# Designing a minibinder for a dinitrogenase cofactor biosynthesis protein

The target is a bacterial dinitrogenase iron-molybdenum cofactor biosynthesis protein, or possibly one domain of it.

Target sequence: MSIMKVAISVTKAGNDATLEMRFGRCPYFAVYDSDTQAYEWFENSGIKAASGAGTGASQALLDRGVEVVISGQFGPKAAQILNSAKVKMLLAPADLPLAETIAKWQAGNLKEYAIQRY

Starting binder, 94 residues: NNELRELKAELSELEQEAEIVEYLLYKAQQIIEAYEALLKEEEKKKNEKAVREIEAILRILRRIKKRLMRYLIRLFQREEEIEEEIERAERAEQ

Predicted structure:
């Protein structure tokens, strides 16, 4: 199975976006399609939610067929959801430019998020 | 406090249900992977009847997995709602 779609939590829409630390409360997601080498951006509707931001973000990415997610950190329920769906979770530092984040992913230079065993 | 106790009991029930669903998702994924491997084997053999049968089974399994994932998400959303109610109730007692 080839990886076709990678989501990145980002500060805004656009090629000049940078990585956002928070998975569930980032303003936007960038979705990179490795086959077309193109990006799509969408607004994270959960950014202002009182609760369930991480679970809502997870659902939105799963609906889009995302197989890899890159963020600065993941909440425990979001991580459980993504892990149960076999979506790979990778870590990158906040404010890393979007293009550099993808380059590091392609080079295998991003660390996996450590899932708590349960 | 009776309200707080009831909230904690409901949370515990949701957590137990979520654990069951996570286990079912794990098993469903294992079964899907086994059929995907079998599909590749039968494709190499050009066994068209087996390929169609395996593909039909995979469609059903993937639909079941998708429904379980949506259910798990709803369970976790309900857990988060209850956790916030518990926090508010605990603060009101201070």
């Amino acid at each position: 199975m080839s990886i076709m779609k990678v989501a990145i939590s980002v500060t805004k829409a656009g090629n000049d976006a940078t990585l956002e630390m928070r998975f569930g409360r980032c303003p936007y997601f960038a979705v990179y399609d490795s086959d077309t080498q193109a990006y799509e951006w969408f607004e994270n509707s959960g950014i202002k939610a009182a609760s369930g931001a991480g679970t809502g973000a997870s659902q939105a990415l799963l609906d889009r067929g995302v197989e890899v997610v890159i963020s600065g950190q993941f909440g425990p329920k979001a991580a459980q959801i993504l892990n149960s769906a076999k979506v790979k979770m990778l870590l990158a530092p906040a404010d890393l430019p979007l293009a550099e984040t993808i380059a590091k992913w392609q080079a295998g230079n991003l660390k996996e998020y450590a899932i708590q065993r349960y | 406090n009776n309200e707080l106790r009831e909230l904690k009991a409901e949370l515990s029930e949701l957590e137990q249900e979520a654990e069951i669903v996570e286990y079912l998702l794990y098993k469903a994924q294992q079964i899907i992977e086994a059929y995907e491997a079998l599909l590749k084997e039968e494709e190499k053999k050009k066994n068209e009847k087996a390929v169609r049968e395996i593909e039909a089974i995979l469609r059903i399994l993937r639909r079941i997995k998708k429904r379980l994932m949506r259910y798990l998400i709803r369970l976790f959303q309900r857990e988060e709602e209850i956790e916030e109610e518990i926090e508010r109730a605990e603060r009101a007692e201070q």

The target's site includes helical residues Thr55, Gln59, Leu62, Asp63, Lys77, Gln80, Ile81, Ser84 and Ala85, and loop residues Ala50, Ser51, Gly52, Lys86, Arg117 and Tyr118. All structures and binding outcomes here come from computation, not from measurement.

Each mutant is compared with the template, the best design so far. Replacements are always in the binder, whose first and second helices face the site.

## The second helix and its neighbors

Binder Lys65 grazes target Ser84 and Ala85, while binder Ile73 rests on target Gln59 and Ile81. What follows from Lys65 to Ala with Ile73 to Thr?

Prediction: The pair is predicted to be severely damaging, and no reliable binding pose emerges. Both side chains shrink, which may remove useful packing, but neither can be blamed alone.

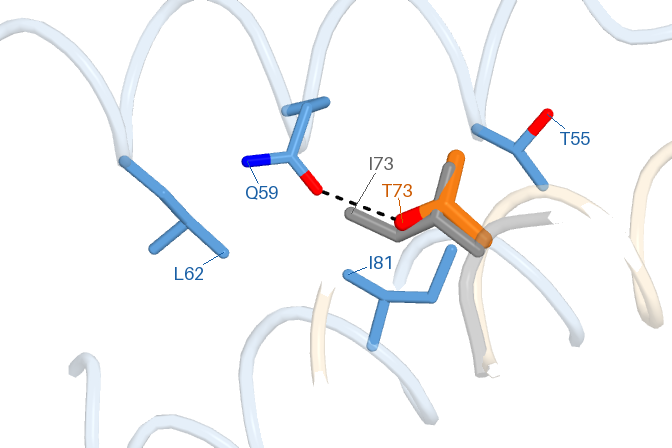
Ile73 to Thr near target Thr55, Gln59, Leu62 and Ile81, with the old side chain gray, the new one orange and target residues blue. These views use one predicted model apiece and draw its polar contacts as dashes; some don't hold up in repeat predictions, and the text doesn't count them.

Binder Glu81 lies at the edge of target Ser51, and binder Glu83 forms a salt bridge with target Lys77. How does Glu81 to Ala with Glu83 to Lys fare?

Prediction: Predicted affinity falls, and the binder's placement becomes uncertain. The charge reversal is the likelier cause, since it exchanges attraction to target Lys77 for repulsion.

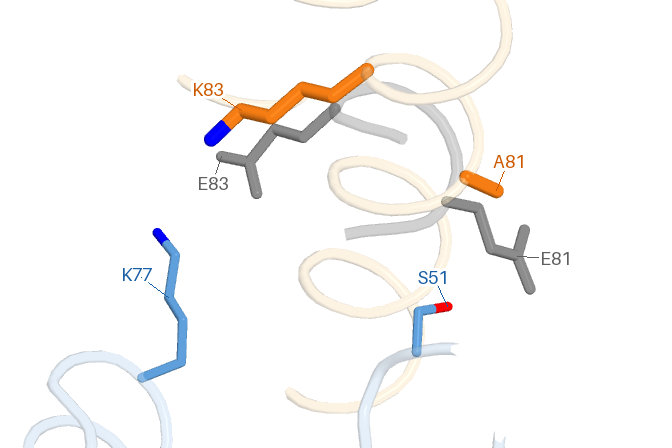
Glu83 to Lys and Glu81 to Ala, with target Ser51 and Lys77.

Binder Ile73 meets target Gln59 and Ile81, and binder Glu84 skims target Ala50 and Ser51. What is the effect of Ile73 to Asn with Glu84 to Tyr?

Prediction: The predicted effect is strongly negative, with no dependable pose. Asparagine lacks the branched, methyl-bearing shape that may suit target Ile81, and tyrosine may be too bulky beside the loop.

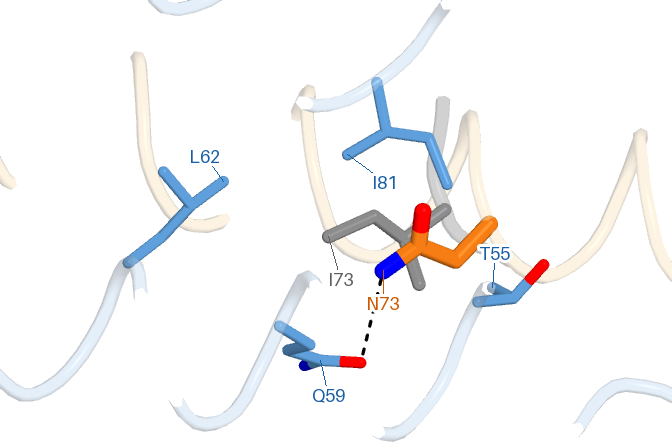
Ile73 to Asn, with target Thr55, Gln59, Leu62 and Ile81.

Binder Glu33 pairs with target Lys86. Binder Lys65 brushes target Ser84 and Ala85, and binder Leu72 also brushes that serine. What comes of Glu33 to Lys, Lys65 to Arg and Leu72 to Lys?

Prediction: This mutant is computed to be unfavorable and cannot be placed with confidence. It gives up the salt bridge partner of target Lys86 and adds positive charge near the target's lysines, either of which could hurt.

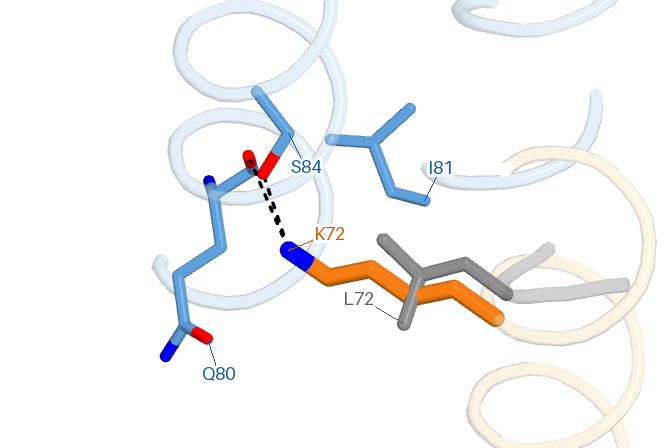
Leu72 to Lys, with target Gln80, Ile81 and Ser84.

Binder Glu22 lightly contacts target Gln80 and Ser84, while binder Phe76 lies against target Lys77, Gln80 and Ile81. How does Glu22 to Ala with Phe76 to Trp compare?

Prediction: Predicted affinity decreases sharply, and the pose is unresolved. Tryptophan's double ring may overfill a central space, although the lost glutamate could contribute.

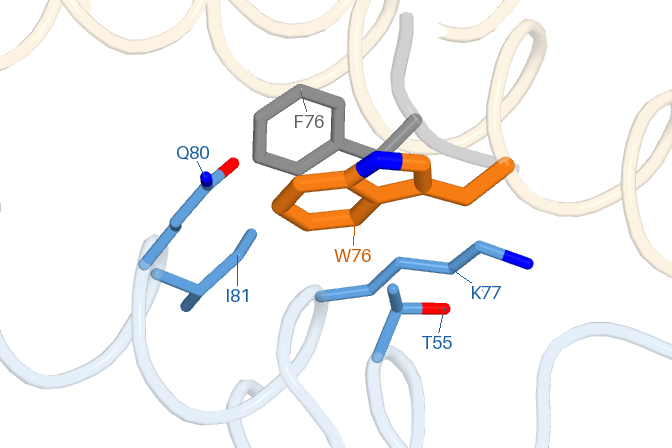
Phe76 to Trp, with target Thr55, Lys77, Gln80 and Ile81.

## Around the target's Ser51 loop and central helix

Binder Glu80 hydrogen bonds to the backbone of target Gly52 and leans on target Lys77. Binder Ile82 has no lasting target contact, and binder Glu84 grazes target Ala50 and Ser51. What do Glu80 to Asp, Ile82 to Val and Glu84 to Asp do?

Prediction: The replacements are predicted to be tolerated, with little net change, so the template stays. Binder Asp80 keeps the backbone bond, packs against target Gly52 and forms a salt bridge with target Lys77. Binder Asp84 hydrogen bonds to target Ser51, and Val82 stays out of contact. Shorter acids seem to fit, though their new bonds bring no clear gain.

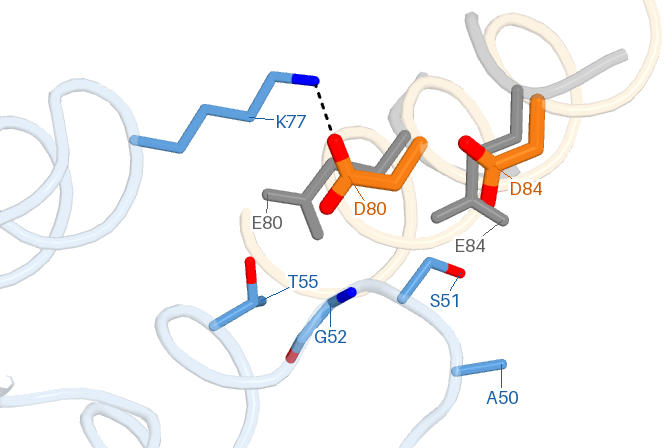
Glu80 to Asp and Glu84 to Asp, with target Ala50, Ser51, Gly52, Thr55 and Lys77.

Binder Glu80 again sits at target Gly52 and Lys77, with binder Glu84 beside target Ala50 and Ser51. What about Glu80 to Val with Glu84 to Arg?

Prediction: The pair is computed to be highly unfavorable, yielding no trustworthy pose. Valine's side chain cannot hydrogen bond and offers little reach, while arginine brings positive charge to the neighborhood of target Lys77. Either may be responsible.

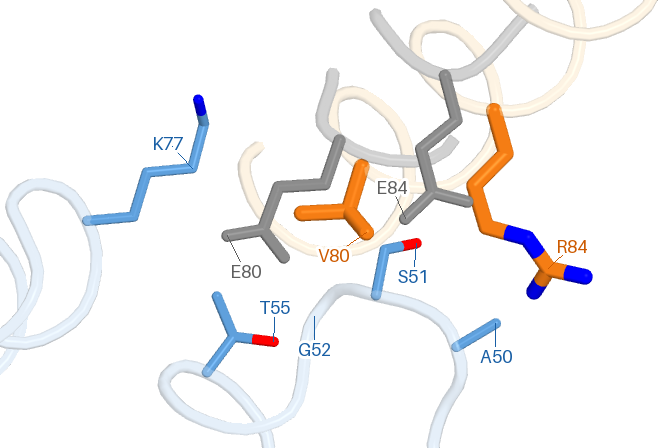
Glu80 to Val and Glu84 to Arg, with target Ala50, Ser51, Gly52, Thr55 and Lys77.

Binder Leu25 only just reaches target Ser84, as binder Glu81 does target Ser51. What results from Leu25 to Trp with Glu81 to Asp?

Prediction: Predicted affinity falls steeply, and no convincing complex forms. Such faint contacts explain little, but tryptophan might crowd the target or the binder's own helices.

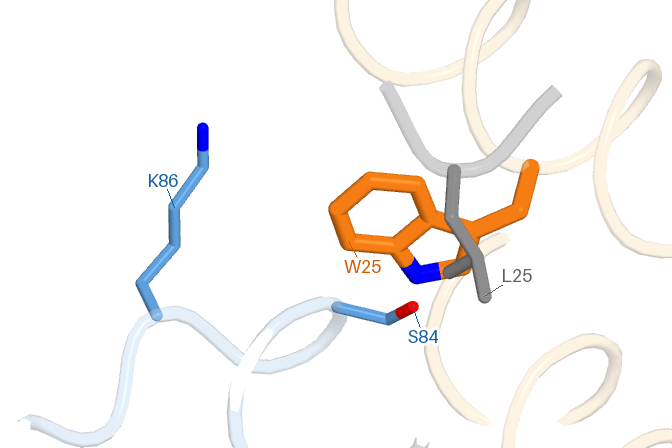
Leu25 to Trp, with target Ser84 and Lys86.

Binder Phe76 covers target Lys77, Gln80 and Ile81, and binder Gln77 skims target Thr55 and Gly56. How does Phe76 to Gln with Gln77 to Lys perform?

Prediction: The mutant is predicted to be very damaging, and its position on the target is unclear. A polar amide is probably a poor partner for target Ile81, and the added positive charge may also count against it.

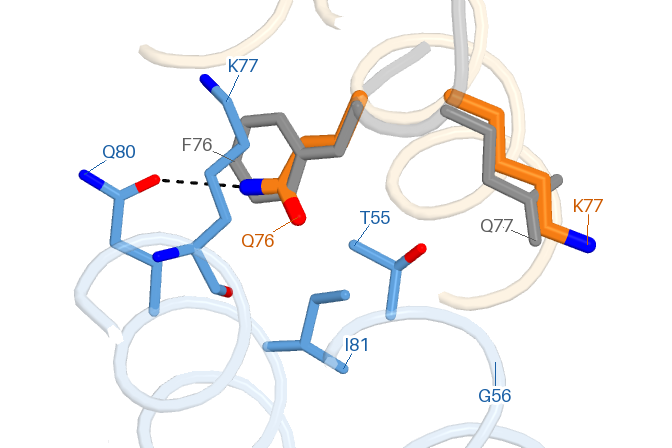
Phe76 to Gln and Gln77 to Lys, with target Thr55, Gly56, Lys77, Gln80 and Ile81.

Binder Leu25 brushes target Ser84, and binder Phe76 rests on target Lys77, Gln80 and Ile81. What follows from Leu25 to Ile with Phe76 to Leu?

Prediction: Predicted affinity rises greatly, and this mutant becomes the template. Binder Leu76 keeps the phenylalanine's partners, Ile25 settles against target Ser84, and binder Glu22 now packs against and hydrogen bonds to target Gln80. A smaller hydrophobic residue at 76 may let the helices seat better, though Ile25 could share the credit.

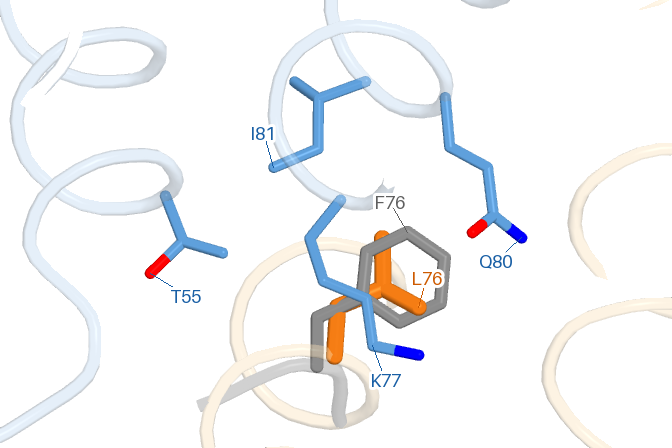
Phe76 to Leu, with target Thr55, Lys77, Gln80 and Ile81.

## Along the second helix

Binder Met69 lies across target Ile81, Ser84 and Ala85, and binder Glu83 pairs with target Lys77. What is the effect of Met69 to Gln with Glu83 to Asp?

Prediction: The predicted effect is markedly negative. Binder Asp83 keeps the salt bridge. Binder Gln69 touches target Ala85 and hydrogen bonds to the backbone of target Ser84, but leaves target Ile81. Binder Gln77 also loses a hydrogen bond to target Thr55. Placing an amide on a largely nonpolar patch may cost more than its new bond returns.

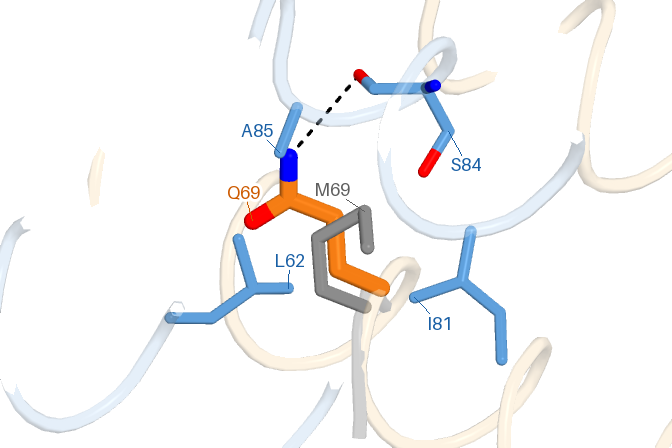
Met69 to Gln, with target Leu62, Ile81, Ser84 and Ala85.

Binder Met69 contacts target Ile81, Ser84 and Ala85, binder Ile73 contacts target Gln59 and Ile81, and binder Glu80 contacts target Gly52 and Lys77. How do Met69 to Val, Ile73 to Thr and Glu80 to Asp fare together?

Prediction: They are predicted to be advantageous, and all three enter the template. Binder Val69 rests on target Ala85. Binder Thr73 packs against target Thr55, Gln59 and Ile81 and hydrogen bonds to that glutamine. Binder Asp80 lies against target Gly52 and forms a salt bridge with target Lys77. Elsewhere, binder Lys65 settles on target Ala85 and binder Arg70 pairs with target Asp63.

Shorter side chains may allow a closer approach. Thr73 also appeared in the first mutant, so its value probably depends on the surrounding residues.

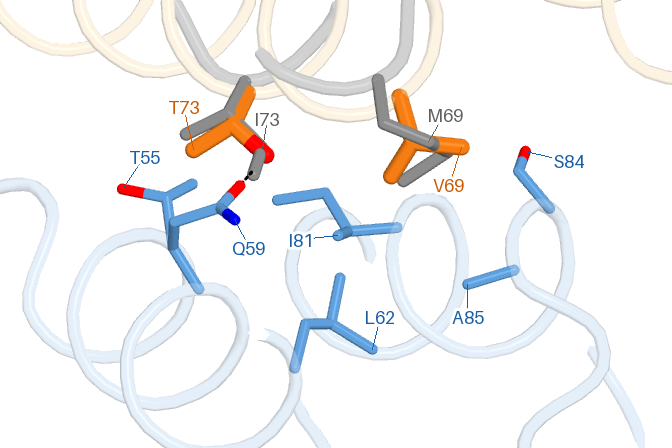
Ile73 to Thr and Met69 to Val, with target Thr55, Gln59, Leu62, Ile81, Ser84 and Ala85.

## The first helix and the rim of the site

Binder Glu22 packs against and hydrogen bonds to target Gln80, and binder Gln77 rests on target Thr55. What comes of Glu22 to Arg with Gln77 to Ser?

Prediction: Predicted affinity increases, and both replacements are kept. Binder Arg22 gives up the hydrogen bond but stretches along target Gln80 to Tyr118, which binder Tyr26 now contacts too. Binder Ser77 hydrogen bonds to target Thr55. The gain may reflect a wider interface, a well-placed hydroxyl, or both.

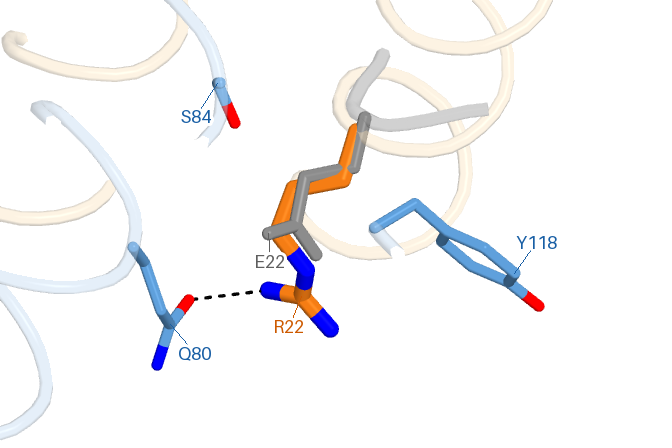
Glu22 to Arg, with target Gln80, Ser84 and Tyr118.

Binder Tyr26 lies against target Tyr118, and binder Gln29 against target Lys86. How does Tyr26 to Trp with Gln29 to Lys compare?

Prediction: The pair is computed to be strongly unfavorable. Binder Trp26 finds no lasting contact, Lys29 remains against target Lys86, and binder Lys65 slips off target Ala85. Lost aromatic packing and repulsion between lysines are both plausible causes.

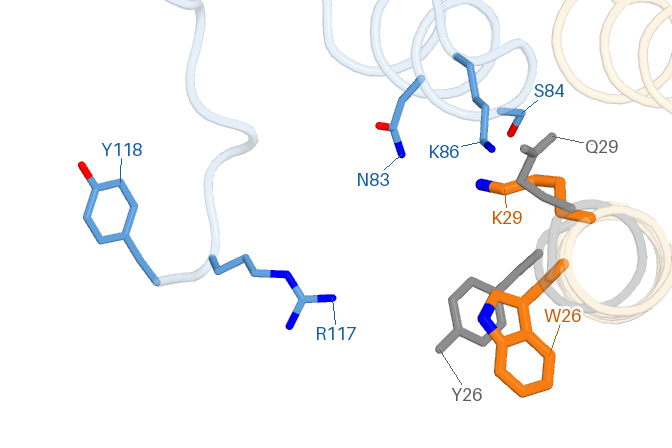
Gln29 to Lys and Tyr26 to Trp, with target Asn83, Ser84, Lys86, Arg117 and Tyr118.

Binder Ile25 leans on target Ser84, and binder Glu84 on target Ser51. What do Ile25 to Ala and Glu84 to Asp do?

Prediction: The predicted effect is positive, making this the new template. Binder Ala25 only grazes target Ser84, and Asp84 only grazes target Ala50 and Ser51. However, binder Leu72 gains packing on target Ile81, and binder Glu79 gains a salt bridge with target Lys77. Trimming the rim may help the center settle.

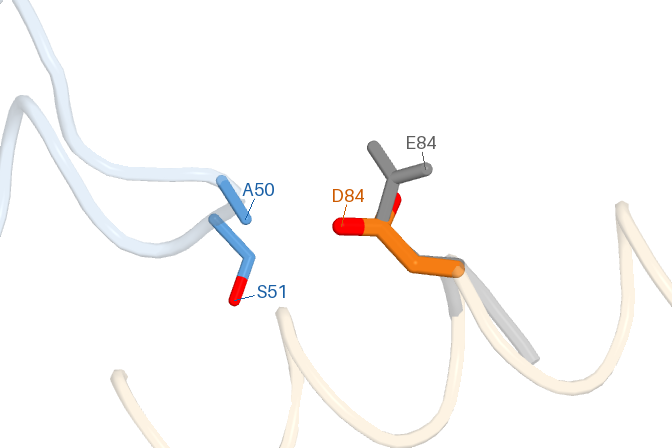
Glu84 to Asp, with target Ala50 and Ser51.

## Facing target Ile81 and Lys77

Binder Leu72 rests on target Ile81, and binder Glu81 brushes target Ser51. What results from Leu72 to Phe with Glu81 to Leu?

Prediction: Predicted affinity decreases. Binder Phe72 spreads over target Gln80, Ile81 and Ser84, while Leu81 stays marginal. Binder Arg22, Tyr23 and Tyr26 lose their packing on target Gln80, Tyr118 and Arg117, respectively. The ring may wedge the first helix away from the target.

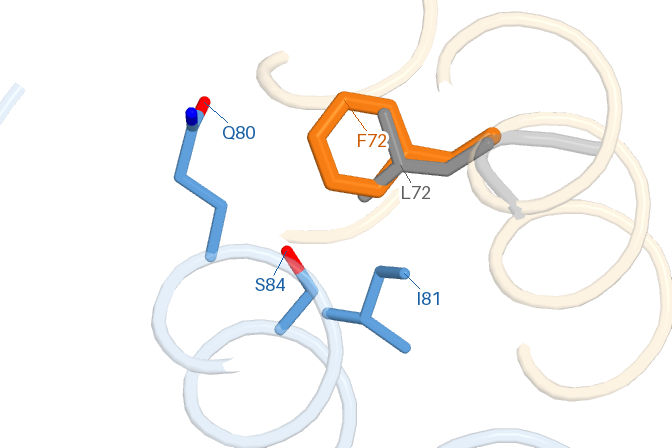
Leu72 to Phe, with target Gln80, Ile81 and Ser84.

Binder Glu79 and Asp80 both pack against target Lys77 and form salt bridges with it, and Asp80 also touches target Gly52. What is the effect of Glu79 to Asp with Asp80 to Trp?

Prediction: The pair is predicted to be tolerated, with no clear gain, and is not kept. Binder Asp79 retains the packing and salt bridge, while Trp80 lies against target Ala53 and Lys77. Its broad ring may make up for the lost charge pairing.

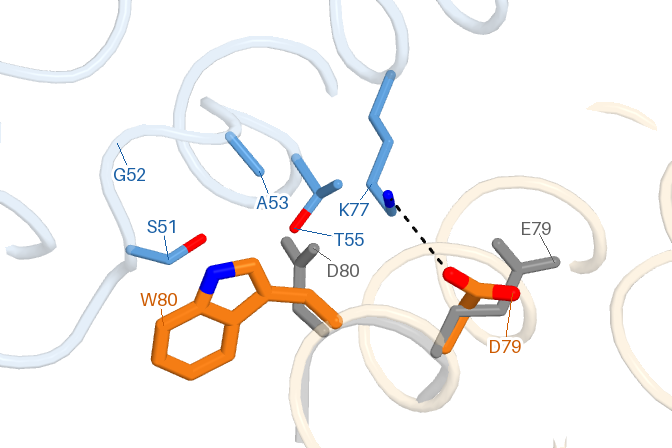
Asp80 to Trp and Glu79 to Asp, with target Ser51, Gly52, Ala53, Thr55 and Lys77.

## What the target wants

The best design is the template formed by Ile25 to Ala and Glu84 to Asp. It also carries Arg22, Val69, Thr73, Leu76, Ser77 and Asp80. Its interface is modelled with confidence, and its predicted binding is far better than that of the starting binder.

Final binder: NNELRELKAELSELEQEAEIVRYLAYKAQQIIEAYEALLKEEEKKKNEKAVREIEAILRILRRIKKRLVRYLTRLLSREDEIEDEIERAERAEQ

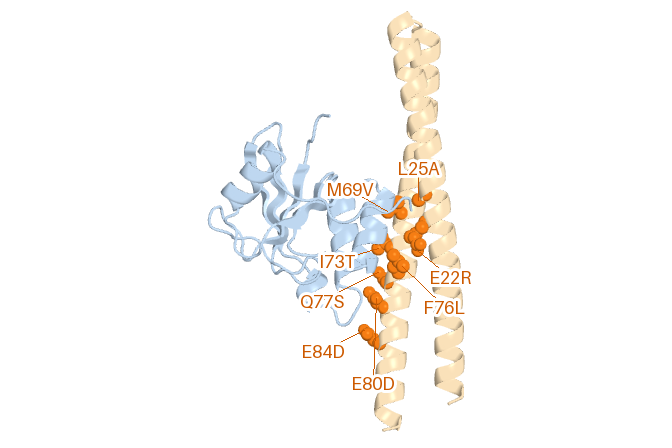
The whole final complex, with the target pale blue, the binder pale orange and side chains that differ from the start as orange spheres.

The predictions favor a core of modestly sized side chains. Binder Leu72 and Leu76 cover target Ile81, and binder Val69 rests on target Ser84 and Ala85. In that setting, binder Thr73 supplies both packing and a hydrogen bond to target Gln59, and binder Ser77 bonds to target Thr55.

Around this core, they favor complementary charges: binder acids at 79, 80 and 83 for target Lys77, binder Glu33 for target Lys86, and binder Arg70 for target Asp63. Position 80 also accepts tryptophan alongside Asp79. On the first helix, binder Arg22 meets target Gln80, binder Tyr23 and Tyr26 engage the target's Arg117–Tyr118 tail, and a small residue suffices at 25.

The predictions argue against tryptophan at binder positions 25, 26 and 76, phenylalanine at 72, amides at 69, 73 and 76, and new positive charges near the target's lysines. Because every mutant combines replacements, each single-position preference remains an inference.